# Antibody Fv edits against a Panacea domain protein

The target is the antitoxin SocA-like Panacea domain-containing protein of Fusobacterium nucleatum.

Target sequence: MIYNIFKRSVKNMEKILNVAEYIFKEYYRISGEYIDEMKLQKLLYFSQRESLAILNKPMFSENFEGWKYGPVSREVRTYFTPKDGITTNTEDIKSENKYIINNIILEYGSLAS

Starting Fv, with heavy (H:) and light (L:) chains each numbered sequentially: VH: EVQLQQSGAELVKPGASVKLSCTASGFPLLNFLIHWVKQRPEKGLEWIGRIAVYKGNTKYDPKFQDKATITADTSSNTAYLQLSSLTSEDTAVYYCAGYTDDGNQYWGQGTTLTVSS VL: DIQMTQSPASLSASVGETVTITCRASGNVRGMLAWYQQKQGKSPQLLVYNANNLEDGVPSRFSGSGSGTQYSLKINSLQPEDFGSYYCQHYSQTPYTFGGGTKLEIK

Folding the sequences together gives this model.
């Protein structure tokens, strides 16, 4: 029972590009401002840490690299453009993860800038 | 519970101005991005503009740039739409809608404006 | 400005059928597109945002899809309460224009 529940939870992890696309669209929808890549990478990192802290599981399995100016996902860097952000025509994000992400956007997004 | 309550129906003469209100309850207006939407049956829904209340900055559809002024007063938890130089084309239902900082969207009940001689 | 062309303008269907409403944008809206339901005499209600995300409390028989300039709203297993008007809206840049609407009538 517990093993099967745990395996199902890991099987249902998000893809980092889907999370990045959700942040890009949602940041604009809430704030009216386009997110830049550095802030996107920051919010991705904090979303993963928040999932680990609150849900005791990662939101996505992809890793960050330690760069001079903070953690960076190369996959996100490859697909991000300043004009289009990340648009992958991807599946919906799970509700519990949307809640975490939206709180991270508010807390660390500097919407009042 | 979060609600946006709009002011009552208005009957005004051409050439006058009117100020419609949208009061938030259950959540601070400061946390809203407030939009105003016009609806006439023949035109459907038209986006007028929005205000980011925490910054006080606005964006408008160019069609409404000289017609509409959107403001907010955080002390009364109320957003406003002022329409000037009214004509029969301004007869419509006007909605306020907002996104809160939790990502949820809320709509007011609408205010009917009738501009008649 | 980006214009939204919504079709059909009206639609009649029976309970239990599946219907699809489409919107075409005059320029790329990058999936920043919402679908609204409006029942007669009521405010619009958000169904779908960011092209394919269901708003909380919206039944799973509703789904959104599309990218770039073409988007769709699908309603599976139509119910009597689905009667009303439906609008798409993009918000990829200002102004945030609406489609012309689709009136859904259920027999």
């Amino acid at each position: 029972m517990i093993y099967n529940i745990f395996k199902r939870s890991v099987k249902n992890m998000e893809k980092i590009l889907n999370v990045a696309e959700y942040i890009f669209k949602e940041y604009y929808r809430i704030s009216g401002e386009y997110i830049d890549e550095m802030k996107l990478q920051k919010l991705l990192y904090f979303s993963q840490r928040e999932s680990l802290a609150i849900l005791n599981k990662p939101m996505f399995s992809e890793n960050f690299e330690g760069w001079k100016y903070g953690p960076v996902s190369r996959e996100v860097r490859t697909y991000f453009t300043p004009k289009d952000g990340i648009t992958t025509n991807t599946e919906d994000i799970k509700s519990e993860n949307k809640y975490i992400i939206n709180n991270i956007i508010l807390e660390y997004g500097s919407l009042a800038s | 519970e979060v609600q946006l309550q709009q002011s009552g129906a208005e009957l005004v003469k051409p050439g006058a101005s009117v100020k419609l209100s949208c009061t938030a309850s259950g959540f601070p207006l400061l946390n809203f991005l407030i939009h105003w939407v016009k609806q006439r049956p023949e035109k459907g829904l038209e986006w007028i503009g929005r205000i980011a209340v925490y910054k006080g900055n606005t964006k408008y559809d160019p069609k409404f740039q000289d017609k509409a002024t959107i403001t907010a007063d955080t002390s009364s938890n109320t957003a406003y739409l002022q329409l000037s130089s009214l004509t029969s084309e301004d007869t419509a239902v006007y909605y306020c809608a907002g996104y809160t900082d939790d990502g949820n969207q809320y709509w007011g009940q609408g205010t009917t404006l009738t501009v008649s001689s | 400005d980006i214009q939204m062309t919504q079709s059909p303008a009206s639609l009649s269907a029976s309970v239990g059928e599946t219907v699809t409403i489409t919107c075409r944008a005059s320029g790329n809206v990058r999936g920043m597109l919402a679908w609204y339901q409006q029942k007669q005499g009521k405010s619009p209600q958000l169904l779908v945002y960011n092209a394919n995300n269901l708003e909380d409390g919206v039944p799973s028989r509703f789904s959104g899809s599309g990218s770039g300039t073409q988007y769709s709203l699908k309603i599976n297993s139509l119910q009597p309460e689905d009667f009303g008007s439906y609008y798409c809206q993009h918000y990829s840049q200002t102004p945030y224009t609406f489609g012309g609407g689709t009136k859904l009538e259920i027999k």

All structures and binding changes here are computed predictions, not measurements.

Mutant 1. The starting Fv is the first template, or best design so far. The edit is L:asparagine 53 to lysine, in CDR-L2, where the asparagine hydrogen-bonds to target Asp92. Introducing it decreases predicted affinity, and no reliable pose emerges. Lysine could pair with aspartate, but may be too long here or repelled by nearby target Lys98.

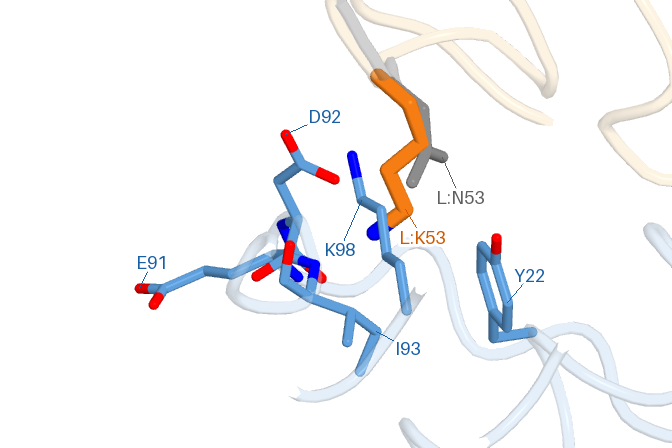
L:Asn53 to lysine, overlaid on the template's pose near target Asp92 and Lys98, with the old side chain gray, the new one orange and target residues blue. Each close-up shows one of several predicted models, with close polar atoms joined by dashes; the discussion ignores those that don't recur across predictions.

Mutant 2. The edits are L:leucine 54 to tyrosine, L:serine 92 to tyrosine and L:threonine 94 to phenylalanine. L:Leu54 grazes target Asp92 and Lys98, the L:Ser92 backbone hydrogen-bonds to target Tyr34, and L:Thr94 brushes target Tyr28. With these edits, predicted affinity falls. The docking is uncertain; three new rings may crowd the interface, but none can be singled out.

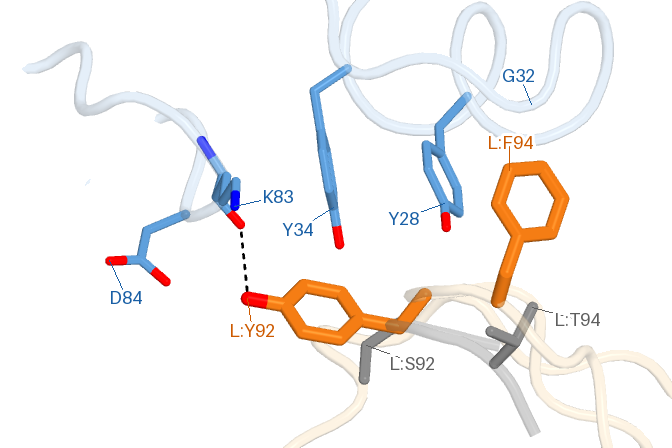
L:Ser92 to tyrosine and L:Thr94 to phenylalanine, near target Tyr28 and Tyr34.

Mutant 3. L:tyrosine 49 to isoleucine changes a framework residue that lies against target Arg29. The mutant is predicted to bind less strongly than the template and has no dependable pose. A flat ring probably supports arginine's guanidinium group better than a short, branched chain does.

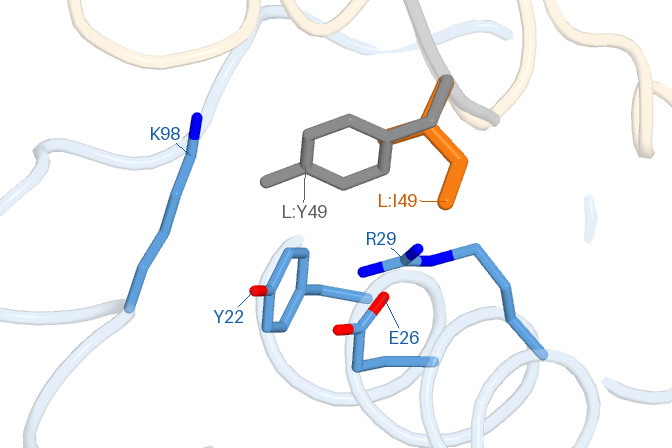
L:Tyr49 to isoleucine, overlaid on the template's pose near target Glu26 and Arg29.

Mutant 4. L:tyrosine 96 to threonine alters a CDR-L3 residue that hydrogen-bonds to target Tyr28. Introducing it lowers modelled affinity and leaves the binding mode unresolved. Threonine keeps a hydroxyl but probably cannot reach as far.

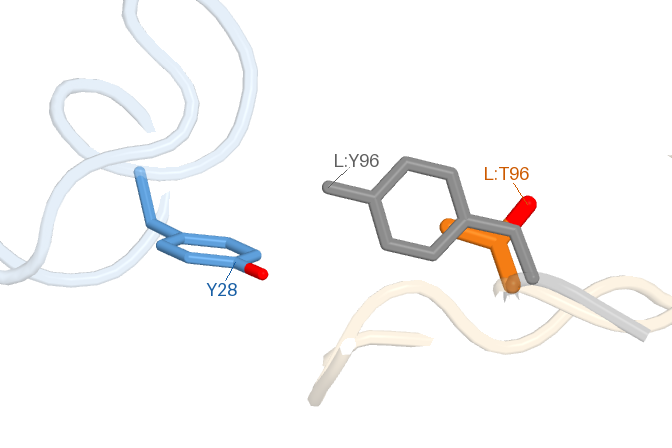
L:Tyr96 to threonine, overlaid on the template's pose beside target Tyr28.

Mutant 5. L:serine 92 to alanine removes the hydroxyl from the residue whose backbone bonds to target Tyr34. With this edit, computed affinity drops, and the Fv is not placed with confidence. Alanine has the same backbone, so the contacts do not explain the result.

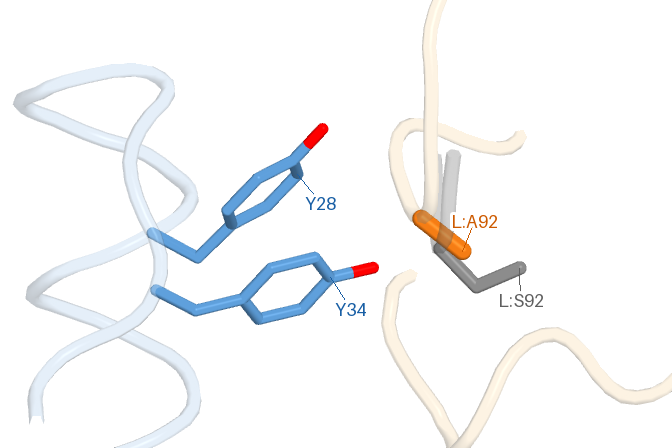
L:Ser92 to alanine, near target Tyr28 and Tyr34.

Mutant 6. The edits are L:glycine 31 to tryptophan and L:serine 92 to leucine. The CDR-L1 glycine just reaches target Lys25, and the serine's backbone bonds to target Tyr34. Predicted binding is weaker than the template's, with no settled pose. Either larger side chain may lack room.

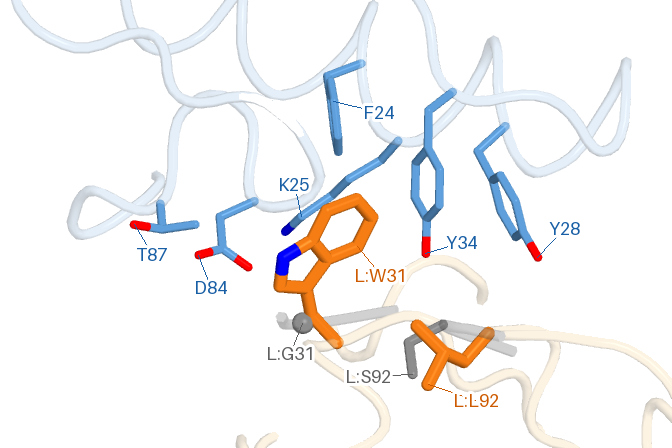
L:Gly31 to tryptophan and L:Ser92 to leucine, near target Lys25, Tyr28 and Tyr34.

Mutant 7. This combines L:glycine 31 to leucine, L:asparagine 53 to histidine and L:tyrosine 96 to leucine. The glycine skims target Lys25, while the other two hydrogen-bond to target Asp92 and Tyr28, respectively. Introducing these edits reduces predicted affinity, and new contacts cannot be assigned. Leucine cannot reproduce the tyrosine's hydrogen bond, though any of the three could contribute.

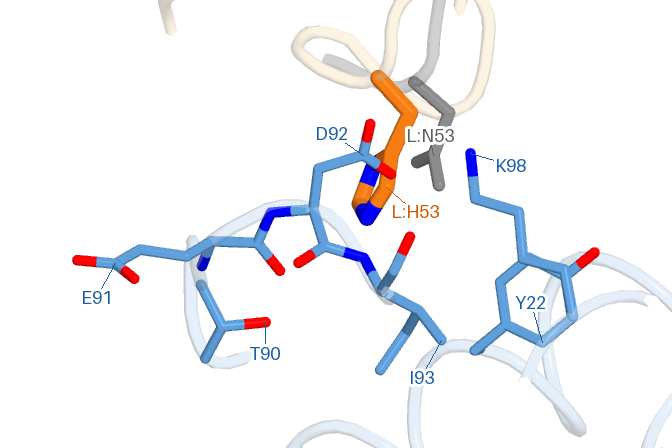
L:Asn53 to histidine, overlaid on the template's pose near target Asp92 and Lys98.

Mutant 8. H:leucine 30 to isoleucine changes a CDR-H1 residue with no steady target contact. With it, modelled affinity declines and the pose is uncertain. The contacts offer no explanation.

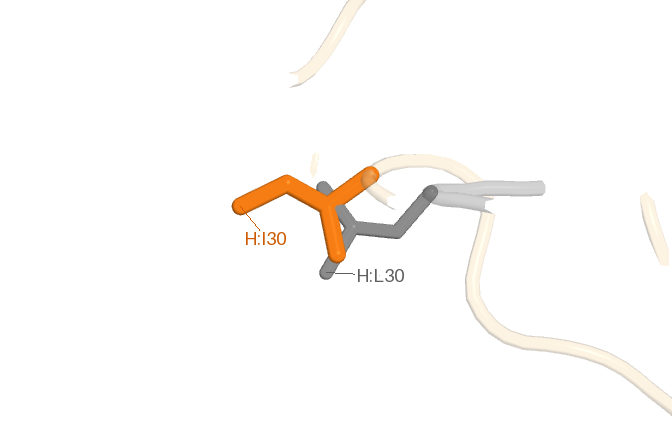
H:Leu30 to isoleucine, with no target residue close enough to be drawn.

Mutant 9. L:tyrosine 96 to arginine again replaces the hydrogen-bond partner of target Tyr28. The mutant is expected to bind more weakly than the template, and its placement is unreliable. Arginine has length and hydrogen-bond donors, so this site may need the rigid shape of tyrosine as well.

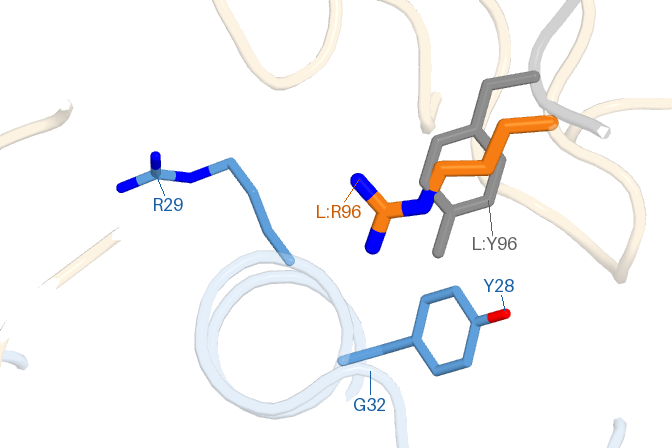
L:Tyr96 to arginine, near target Tyr28, Arg29 and Gly32.

Mutant 10. The edits are L:glycine 31 to tyrosine, L:asparagine 50 to glutamate and L:tyrosine 96 to lysine. The glycine lightly touches target Lys25, the CDR-L2 asparagine rests on that lysine and hydrogen-bonds to target Glu26, and L:Tyr96 bonds to target Tyr28. Introducing them decreases computed affinity, without a trustworthy pose. The new glutamate may repel target Glu26, but its effect is not isolated.

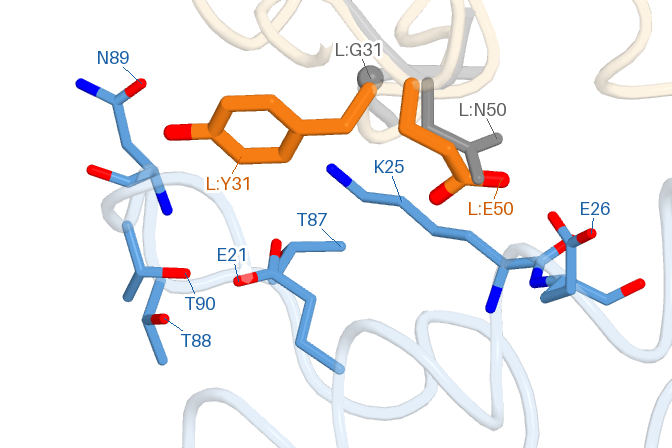
L:Asn50 to glutamate and L:Gly31 to tyrosine, overlaid on the template's pose near target Lys25 and Glu26.

Mutant 11. L:tyrosine 91 to aspartate replaces a CDR-L3 ring pressed against target Arg29. With this edit, predicted affinity falls, and no clear arrangement is found. A possible salt bridge apparently does not make up for the lost aromatic surface.

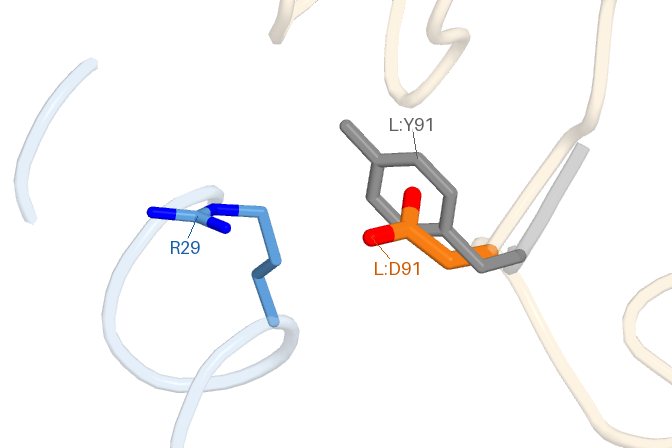
L:Tyr91 to aspartate, overlaid on the template's pose beside target Arg29.

Mutant 12. The edits are H:leucine 30 to isoleucine, H:aspartate 101 to phenylalanine and H:aspartate 102 to serine. The leucine has no steady contact, and both CDR-H3 aspartates only graze target Leu106. The mutant is predicted to bind more strongly and becomes the template, with all three edits kept. H:Phe101 packs against target Leu106, Leu111 and Ala112, the H:Ser102 backbone hydrogen-bonds to target Asn102, and H:Ile30 still has no steady contact. Elsewhere, H:Arg50 gains a hydrogen bond to the target Gly32 backbone, and L:Asn53 meets target Lys98. Trading charge for a ring plausibly suits this nonpolar patch, although the two CDR-H3 edits are not tested separately.

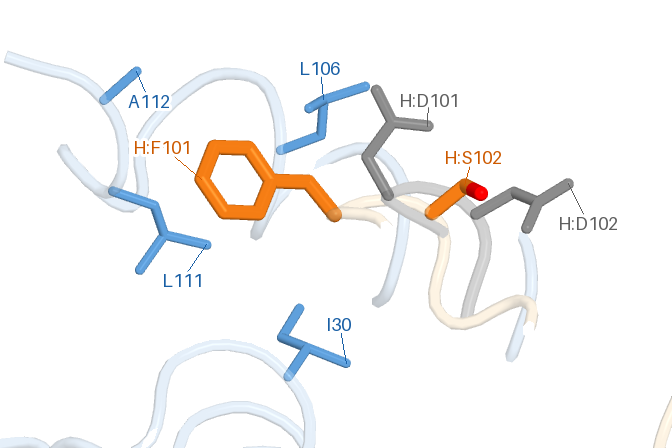
H:Asp101 to phenylalanine and H:Asp102 to serine, near target Leu106, Leu111 and Ala112.

Mutant 13. This combines L:tyrosine 49 to arginine, L:tyrosine 91 to arginine and L:tyrosine 96 to aspartate. The first two rings contact target Arg29; the third packs against and hydrogen-bonds to target Tyr28. Introducing these edits greatly decreases predicted affinity and leaves no credible pose. Losing three rings and adding positive charge beside target Arg29 may both matter.

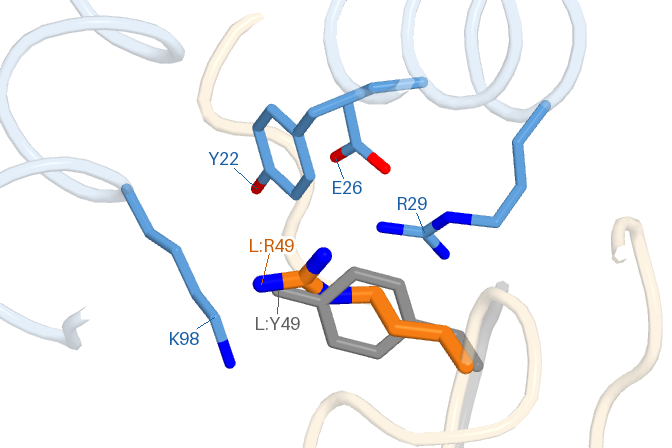
L:Tyr49 to arginine, overlaid on the template's pose near target Glu26, Arg29 and Lys98.

Mutant 14. L:tyrosine 49 to aspartate puts an acid in place of a ring lying on target Arg29. With it, modelled affinity falls sharply and the docking is uncertain. Taken with the isoleucine and arginine mutants, this suggests that the position needs aromatic packing more than either charge.

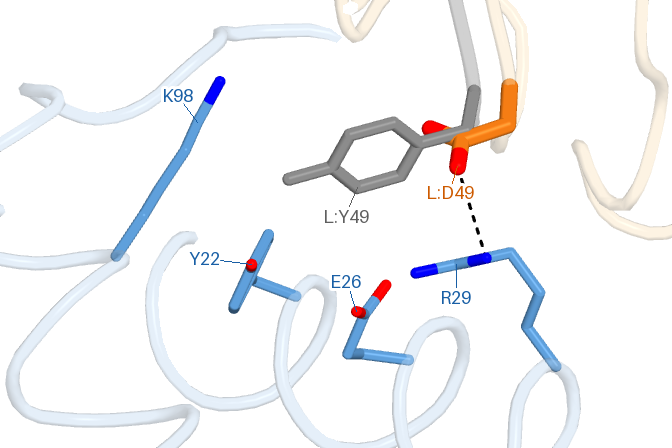
L:Tyr49 to aspartate, near target Glu26, Arg29 and Lys98.

Mutant 15. The edits are H:tyrosine 54 to serine and H:serine 102 to asparagine. The CDR-H2 tyrosine rests on target Leu111, and the H:Ser102 backbone bonds to target Asn102. Predicted binding is stronger than the template's, and both edits carry forward. H:Ser54 hydrogen-bonds to the target Leu111 backbone and, through its own backbone, to target Ser113. H:Asn102 keeps its predecessor's bond, while L:Arg30 loses its packing on target Asp84. A small polar residue may fit the target's terminal loop better, but neither edit is isolated.

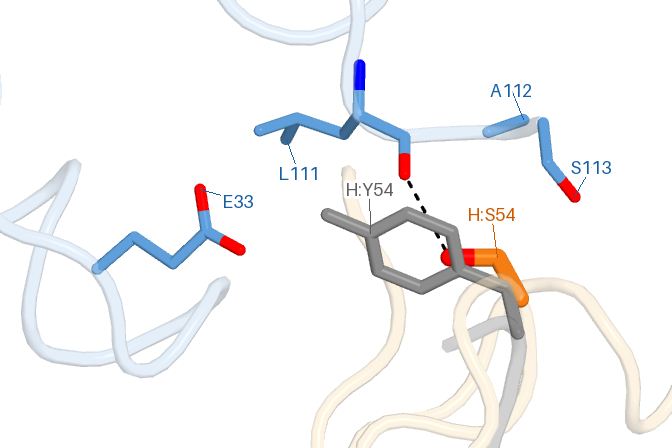
H:Tyr54 to serine, near target Leu111, Ala112 and Ser113.

Mutant 16. H:tyrosine 99 to threonine changes a CDR-H3 residue that packs against target Arg29 and Ile30. Introducing it increases predicted affinity, and the edit is kept. H:Thr99 retains only the contact with target Ile30. The bond from H:Asn102 to target Asn102 disappears, as does packing between L:Asn53 and target Tyr22. These losses do not explain the gain; the smaller side chain may relieve crowding.

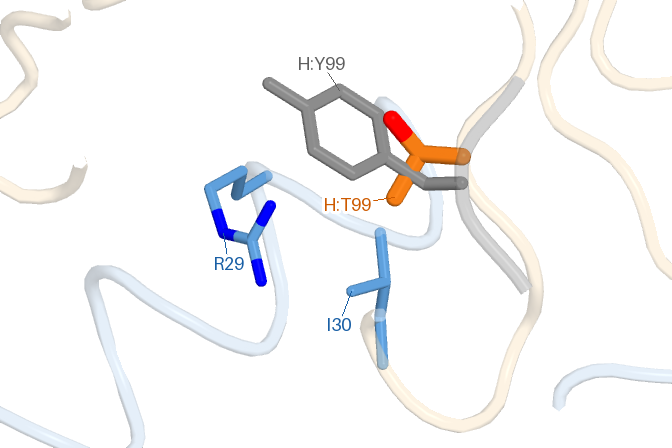
H:Tyr99 to threonine, beside target Arg29 and Ile30.

Mutant 16 is the best design overall, with a confidently modelled interface and far stronger predicted binding than the start. It carries H:Ile30, H:Ser54, H:Thr99, H:Phe101 and H:Asn102, with the light chain unchanged.

Final sequence: VH: EVQLQQSGAELVKPGASVKLSCTASGFPLINFLIHWVKQRPEKGLEWIGRIAVSKGNTKYDPKFQDKATITADTSSNTAYLQLSSLTSEDTAVYYCAGTTFNGNQYWGQGTTLTVSS VL: DIQMTQSPASLSASVGETVTITCRASGNVRGMLAWYQQKQGKSPQLLVYNANNLEDGVPSRFSGSGSGTQYSLKINSLQPEDFGSYYCQHYSQTPYTFGGGTKLEIK

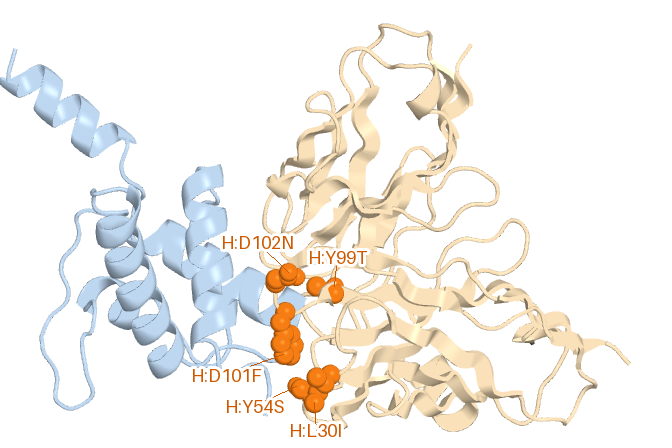
The whole final complex, with the target pale blue, the binder pale orange and side chains that differ from the start as orange spheres.

The predictions favor keeping the light-chain rings on the target's helix: L:Tyr49 and L:Tyr91 against target Arg29, and L:Tyr96 bonded to target Tyr28. Around them, nonpolar L:Met32 covers target Phe24, Lys25 and Tyr28, and neutral L:Asn50 bonds to target Glu26. L:Arg30 and the L:Ser92 backbone hold target Tyr34.

On the heavy chain, they favor a compact threonine at H:99 against target Ile30. Within the combinations tried, they also favor an aromatic at H:101 against target Leu111 and Ala112, a neutral polar residue at H:102, and a small hydrogen-bonding residue at H:54. H:Lys55 supplies positive charge to target Glu33, while H:Arg50 and H:Gly103 bond to the target Gly32 backbone and target Arg29, respectively.

The edits to avoid, by these predictions, are charged or aliphatic replacements for the three light-chain tyrosines, lysine at L:53 and even alanine at L:92. Bulk at L:31 is also suspect, though it appears only alongside other edits.